# Antibody design against a response regulatory domain-containing protein from Alphaproteobacteria

Target sequence: MSAPSRRPLVLLLAGDELTRRISTSCLEAFDYEVVSARTAEEAERLLLSLHATRRVDVVITDADVRDAVDGLSLASVARCLDPTVSVIYTARLPYRIPENKKVSGAPCLRTPYHGHQLVGLIGGLRLPAAGNRAA

Starting antibody Fv, numbered sequentially along each chain: VH: QVQLQESGPGLVKPSETLSLTCTVSGFLDRYYSYHWVRQAPGKGLEWLGVITYYGTGLYNTPFTSRLTISVDTSKNQFSLKLSSVTAADTAVYYCARAFGRVLDHWGQGTLVTVSS VL: EIVLTQSPDFQSVTPKEKVTITCRASQSVSSYLHWYQQKPDQSPKLLIKHASTLQSGIPSRFSGSGSGTDFTLTINSLEAEDAATYYCQQGYYDLLTFGQGTKLEIK

A model of the two together, with the target as the first chain:
């Protein structure tokens, strides 16, 4: 009845090193496996490589990272690859993210944030996907 | 649109290495993954493994010691090598492309017979 | 290892009838269940992705439903060209797996 016991995989894009380290440590403490990137290009490469071999369960994307590939486009690619992937945006100014550029059902978390807020958001997003199927 | 074509020898001797190449029309796309699937005569489909544009791959458990999948982005090709073959490896071998782990395009397949 | 079990293994059917094929997963695969058609001497062709999404170019008589462990492929009004073997495939776990296949023949 239950899904196979593997740690959910989180792809974390965070430009700020301290945020990336603290978020990774907090997520790992709550039994998530974390793969992180500093740039959106690196994150997209990781997403595309990982997706071929295993599912990415959560994408946390820093909307303030703006390269040739940006944090908003990373979320879009993730949802095209997996329509049910959980997405969380992080940003200094979440209200500035155009609503039409956000994937559906993806909350925004204002930076700086505490790691427990991130864990709490992930738990809320995954409840219907994991709980309903397992039950 | 995209077309995939398998090529390689159709007859391989026991204990030798089966080697196949898949050529992808246009280019190897970073957003897709590239797979090998085989089908023994009269049997079902068996997934062998996957490789990405970046060279990341995964092999099905029974094949981890014998299988190598590689990619050559400059030639728009990916390949399969299966060592120490036996008659049980006789099958039609398909290459395929996947988006989101959905195999949306398949080659025509090539029969490889393992026989003395 | 995740096992996908299809039912029936074989079915002989009359044109214009409704045909139902099932796929049961040994563990939940959520909605990551896909259906393929393989006509004799041809390569497989994608029909349905993510349990219920019809692939572009596939006739609307094909439909899919289900989630978790129980999935169904339906052909609402069977045509002679639908004689083929049908496979389900899961993409939820790291290793992809296929069901054993269901062969449909036309009476």
């Amino acid at each position: 009845m239950s899904a196979p016991s593997r740690r959910p995989l989180v792809l974390l894009l965070a430009g700020d090193e301290l945020t990336r380290r603290i978020s990774t440590s907090c997520l790992e403490a709550f039994d998530y496996e974390v793969v992180s990137a500093r740039t959106a290009e690196e994150a997209e490469r990781l997403l595309l490589s990982l997706h071929a071999t295993r599912r990415v369960d959560v994408v946390i994307t820093d909307a303030d990272v703006r390269d040739a590939v940006d944090g908003l486009s990373l979320a879009s690619v993730a949802r095209c690859l997996d329509p049910t992937v959980s997405v969380i945006y992080t940003a200094r100014l979440p209200y500035r993210i155009p609503e039409n550029k956000k994937v559906s059902g993806a909350p925004c978390l204002r930076t700086p944030y505490h790691g427990h807020q991130l864990v709490g958001l992930i738990g809320g997003l995954r409840l219907p996907a994991a709980g309903n199927r397992a039950a | 649109q995209v077309q995939l074509q398998e090529s390689g020898p159709g007859l391989v001797k026991p204990s030798e290495t089966l080697s196949l190449t898949c050529t992808v029309s246009g280019f190897l796309d970073r957003y897709y993954s590239y797979h090998w699937v085989r089908q023994a005569p009269g049997k079902g489909l068996e997934w062998l493994g996957v490789i990405t544009y970046y060279g990341t791959g995964l092999y099905n458990t029974p094949f981890t010691s014998r299988l190598t999948i590689s990619v050559d982005t400059s030639k728009n090709q990916f390949s399969l090598k299966l060592s120490s073959v036996t008659a049980a490896d006789t099958a039609v071998y398909y290459c395929a492309r996947a988006f989101g782990r959905v195999l949306d395009h398949w080659g025509q397949g090539t029969l490889v017979t393992v026989s003395s | 290892e995740i096992v996908l079990t299809q039912s029936p293994d074989f079915q002989s059917v009359t044109p214009k009838e409704k045909v139902t094929i099932t796929c049961r997963a040994s563990q939940s695969v959520s909605s990551y269940l896909h259906w393929y058609q393989q006509k004799p001497d041809q390569s497989p062709k994608l029909l349905i992705k993510h349990a219920s999404t019809l692939q572009s170019g596939i006739p609307s008589r094909f439909s899919g439903s289900g989630s978790g462990t129980d999935f169904t492929l339906t052909i609402n009004s069977l045509e002679a060209e639908d004689a083929a073997t049908y496979y389900c495939q899961q993409g939820y776990y790291d290793l992809l797996t296929f069901g054993q296949g269901t062969k449909l023949e036309i009476k």

All structures and binding outcomes here come from computation, not experiment.

## The aromatic contacts

Trial 1 makes heavy-chain F99->N + light-chain Y32->F in the starting design, the first parent, and predicted affinity decreases sharply. In the parent, F99 rests against target C80 and L81, while Y32 hydrogen-bonds to target D82 and T84. The variant has no reliable pose. Asparagine probably suits the hydrophobic patch poorly, and phenylalanine lacks the bonding hydroxyl, so either could be responsible.

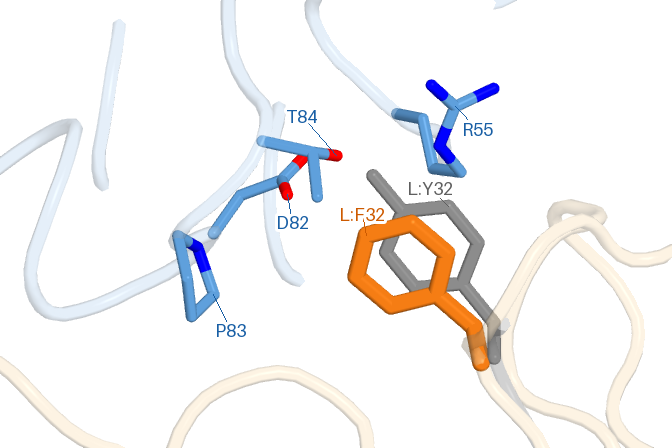
Light-chain Y32->F overlaid on the parent's pose, with the old side chain gray, the new one orange, and target R55, D82, P83 and T84 blue. In every panel, a dashed line is a polar contact in that particular model; the text counts only contacts that most of the models share.

Trial 2, heavy-chain Y54->E + light-chain Y93->F, has a strongly negative predicted effect. Y54 lies against target R45 and L48, whereas Y93 has no lasting contact. Glutamate might pair with R45, but no convincing complex emerges. Losing the ring's broad packing surface is a plausible cause.

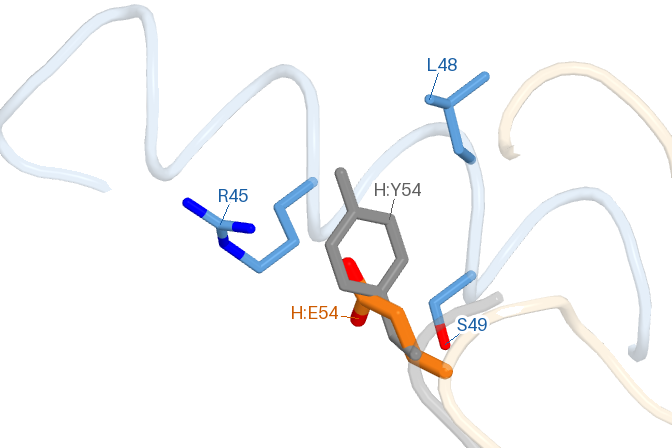
Heavy-chain Y54->E beside target R45, L48 and S49.

In trial 3, heavy-chain G100->T + light-chain Y92->H, predicted affinity decreases greatly. G100 grazes target H51 and L81, and Y92 leans on target R55. The variant cannot be placed confidently. Threonine may crowd or strain the loop, and histidine offers the arginine a smaller ring.

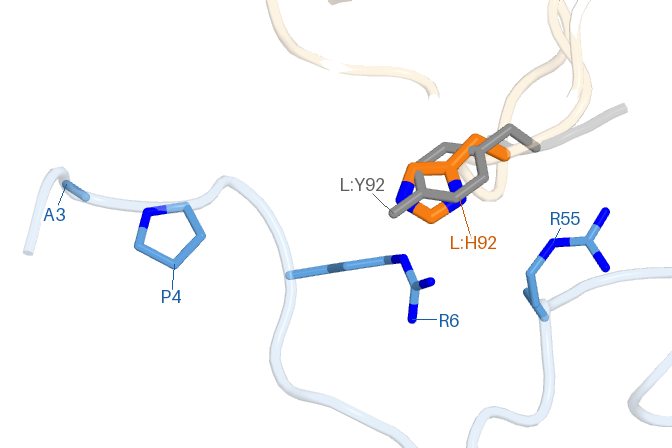
Light-chain Y92->H with target A3, P4, R6 and R55.

Trial 4 combines heavy-chain V50->I + heavy-chain F99->P, and the predicted effect is very negative. The parent's V50 touches target A52, and F99 covers target C80 and L81, but the new contacts are uncertain. Proline could distort CDR-H3, while isoleucine may be too bulky beside A52.

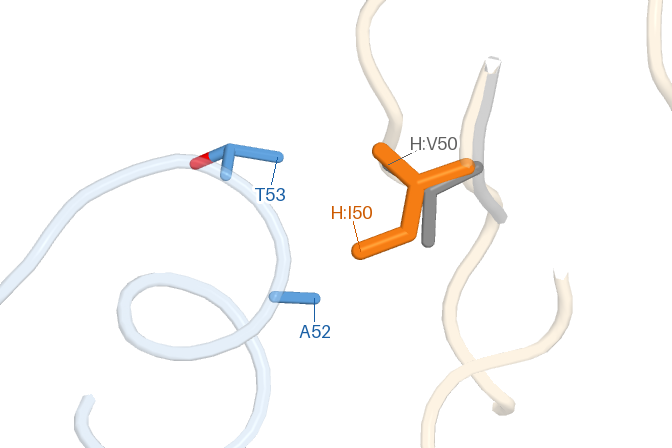
Heavy-chain V50->I overlaid on the parent's pose, near target A52 and T53.

With heavy-chain T56->A + light-chain Y92->F, trial 5 decreases predicted affinity. T56 meets target S49 and Y92 meets target R55, but neither new residue holds a stable contact, and the antibody shifts position. Both replacements remove a hydroxyl, which may help seat these loops. The starting design remains the parent.

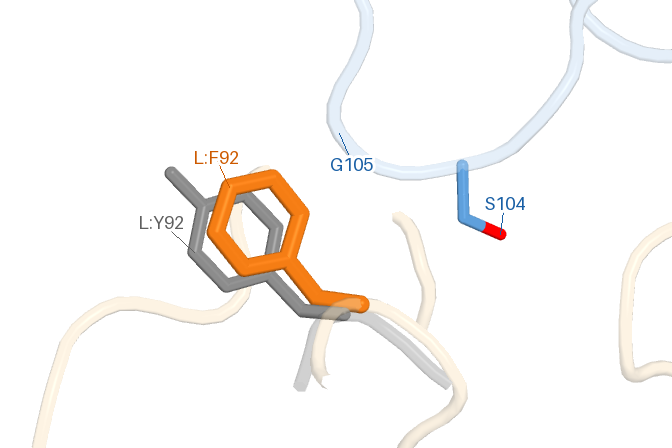
Light-chain Y92->F near target S104 and G105, with the parent overlaid on the new pose.

## Around target T53, R55 and E44

Trial 6 makes heavy-chain G57->T + light-chain G91->A, and predicted affinity increases. The glycines only brush target T53 and R55, respectively, and their replacements make no persistent contact. Elsewhere, heavy-chain R101 gains packing against target A52 and a hydrogen bond to the T53 backbone, losing its bond to the H51 backbone. Heavy-chain Y54 and T56 lose their packing against target L48 and S49. The benefit may be indirect, since replacing glycine restricts a loop's shape. Both replacements enter the parent.

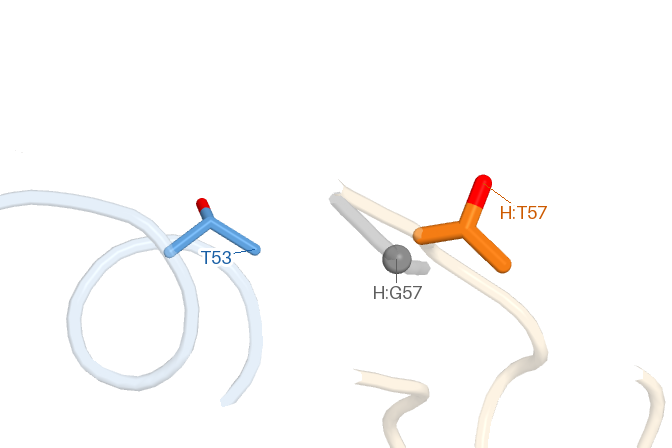
Heavy-chain G57->T near target T53.

For trial 7, heavy-chain R30->H + light-chain Y92->R, the predicted effect is strongly negative. In this parent, R30 forms a salt bridge with target E44, and Y92 both packs against and hydrogen-bonds to target R55. No dependable pose results. Mostly neutral histidine would weaken the bridge, and the new arginine could repel R55.

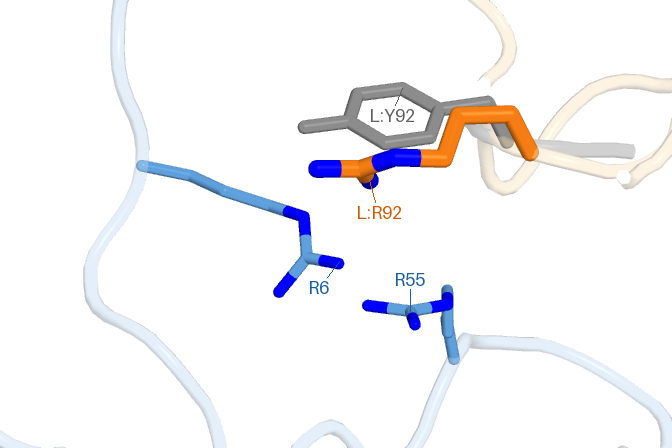
Light-chain Y92->R beside target R6 and R55.

Heavy-chain Y31->V + light-chain D94->Q, in trial 8, decreases predicted affinity steeply. Y31 hydrogen-bonds to target E44 and spans E44, L48 and V77, whereas valine only skims L48. D94 sits against target R54, while glutamine merely grazes T53 and R54. Shorter reach and lost negative charge are both plausible causes.

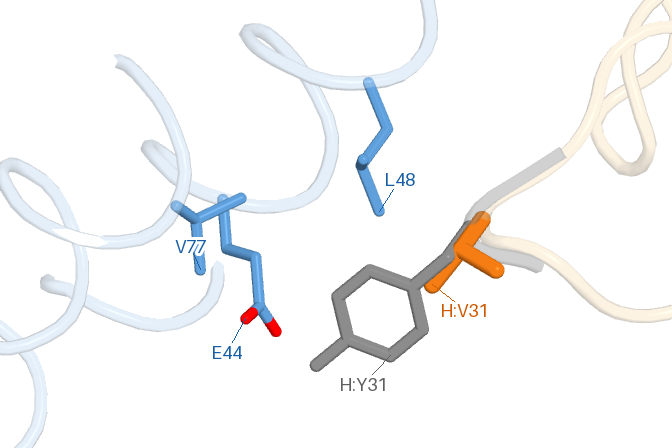
Heavy-chain Y31->V with target E44, L48 and V77.

Trial 9 pairs heavy-chain R30->W + heavy-chain T56->S, with a large negative predicted effect. The variant's placement is unresolved. Tryptophan cannot reproduce the salt bridge from R30 to target E44, while T56 has only glancing contact with target S49 and T53. Losing the arginine therefore seems the likelier cause.

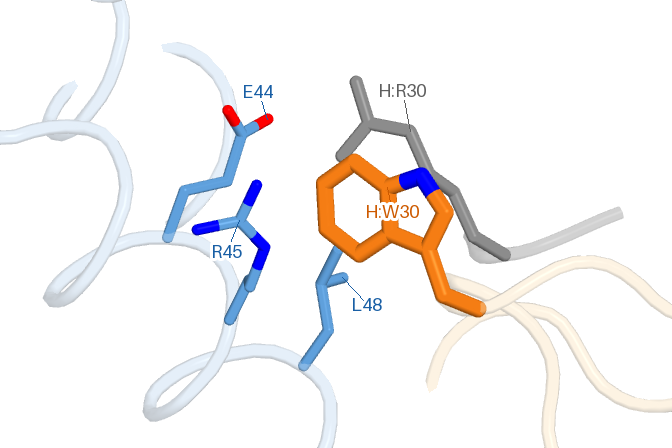
Heavy-chain R30->W beside target E44, R45 and L48.

## The target helix from R45 to T53

In trial 10, heavy-chain V50->L + heavy-chain R101->S, predicted affinity decreases sharply. V50 lightly touches target A52 and T53. R101 lies along target H51, A52 and R54 and hydrogen-bonds to the T53 backbone. No credible pose remains. Serine is probably too short to reach this helix end, and leucine may add crowding.

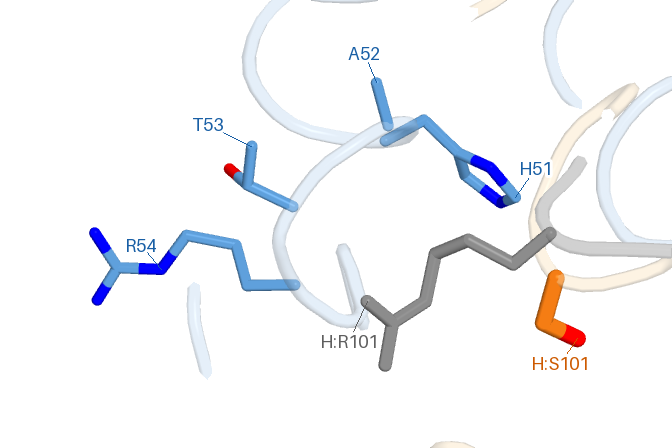
Heavy-chain R101->S overlaid on the parent's pose, with target H51, A52, T53 and R54.

Trial 11 introduces heavy-chain Y54->F + heavy-chain R101->Y, and the predicted effect is strongly negative. The parent's Y54 rests on target R45, and R101 holds the helix end, but the variant has no trustworthy pose. Tyrosine supplies bulk without arginine's positive charge and multiple hydrogen-bond donors, which likely suit the exposed backbone carbonyls there.

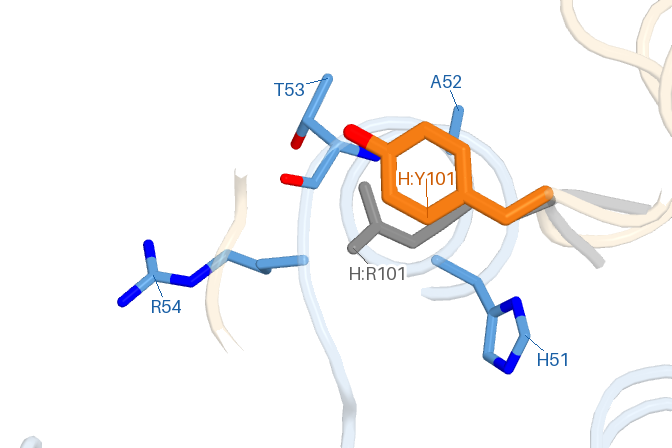
Heavy-chain R101->Y overlaid on the parent's pose, with target H51, A52, T53 and R54.

With heavy-chain D29->S + heavy-chain Y54->F in trial 12, predicted affinity increases. Position 29 has no stable contact before or after, while F54 keeps target R45 and adds S49. Heavy-chain R30 gains packing against target L48, heavy-chain T56 hydrogen-bonds to target S49, and light-chain D94 forms a salt bridge with target R6. Heavy-chain Y31 loses its hold on target E44 and V77.

Both replacements are carried forward, though neither can be credited alone. Because F54 is accepted here, R101->Y probably explains trial 11.

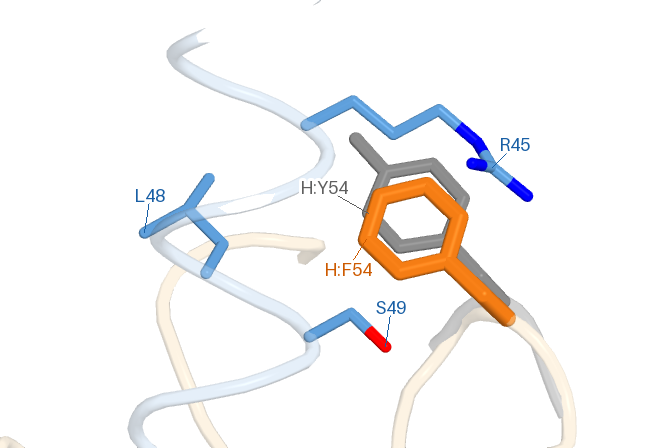
Heavy-chain Y54->F beside target R45, L48 and S49.

## Target L81 and the basic patch

Trial 13, heavy-chain F99->L + light-chain L95->D, has a positive predicted effect. Leucine keeps the contact with target L81 but gives up C80, and neither residue at position 95 steadily touches the target. These contacts do not explain the gain, although aspartate might complement the target's arginines from a distance. This variant becomes the parent.

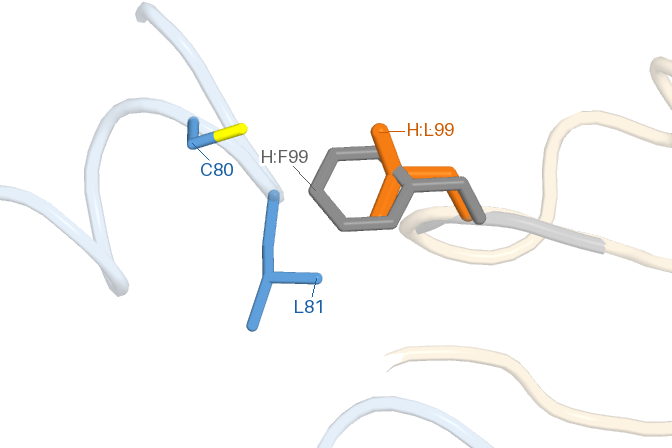
Heavy-chain F99->L with target C80 and L81.

Trial 14 makes heavy-chain V50->M + light-chain D94->Y, and predicted affinity decreases greatly. V50 just reaches target A52 and T53, while D94 pairs with target R6 and rests against R54. The variant's binding mode is uncertain. Tyrosine cannot form that salt bridge, and methionine may not fit.

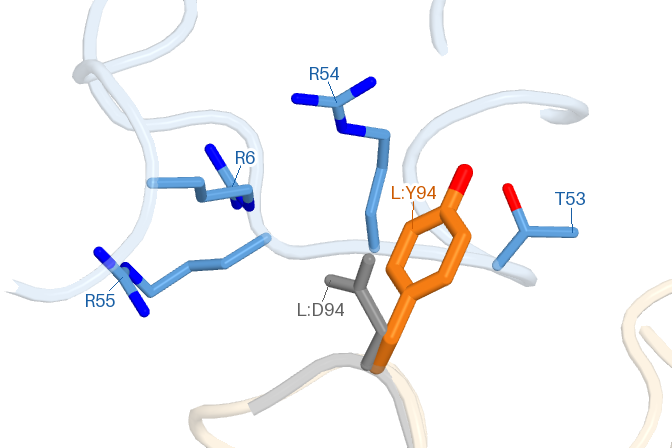
Light-chain D94->Y overlaid on the parent's pose, with target R6, T53, R54 and R55.

## The whole interface

The best design comes from trial 13, with predicted affinity far above the start and a confidently modelled interface. It carries heavy-chain D29->S + Y54->F + G57->T + F99->L and light-chain G91->A + L95->D.

Final sequence: VH: QVQLQESGPGLVKPSETLSLTCTVSGFLSRYYSYHWVRQAPGKGLEWLGVITYFGTTLYNTPFTSRLTISVDTSKNQFSLKLSSVTAADTAVYYCARALGRVLDHWGQGTLVTVSS VL: EIVLTQSPDFQSVTPKEKVTITCRASQSVSSYLHWYQQKPDQSPKLLIKHASTLQSGIPSRFSGSGSGTDFTLTINSLEAEDAATYYCQQAYYDDLTFGQGTKLEIK

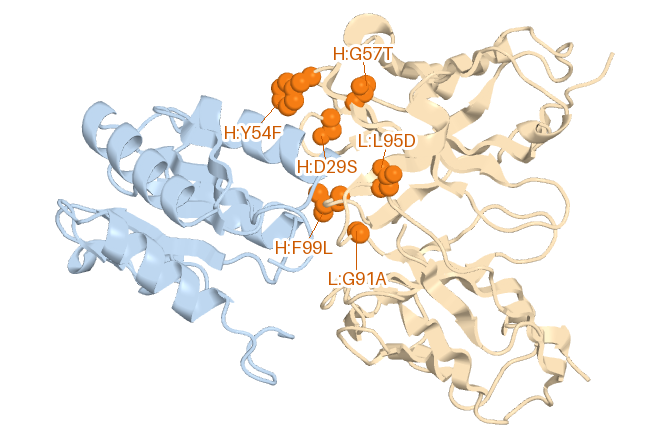
The final complex, with the target pale blue, the antibody pale orange, and side chains that differ from the start as orange spheres.

Because all replacements come in pairs, preferences at single positions are inferences. On the heavy chain, the predictions favor arginine at 30 for target E44, and at 101 for the helix end around target T53. They also favor tyrosine at 31 over target E44 and L48, an aromatic ring at 54 against target R45, and leucine or phenylalanine at 99 against target L81. Heavy-chain S33 and L58 and light-chain H50 contact target A52, T53 and P83, respectively, but are untested.

On the light chain, the predictions favor tyrosine at 32 for hydrogen bonds to target D82 and T84, tyrosine at 92 against target R55, and aspartate at 94 beside target R6 and R54. They argue against removing these charges and light-chain hydroxyls, enlarging heavy-chain V50, or placing asparagine or proline at heavy-chain 99. Predicted gains come with these polar anchors intact, through conservative changes to packing residues and replacements at loop positions with little direct contact.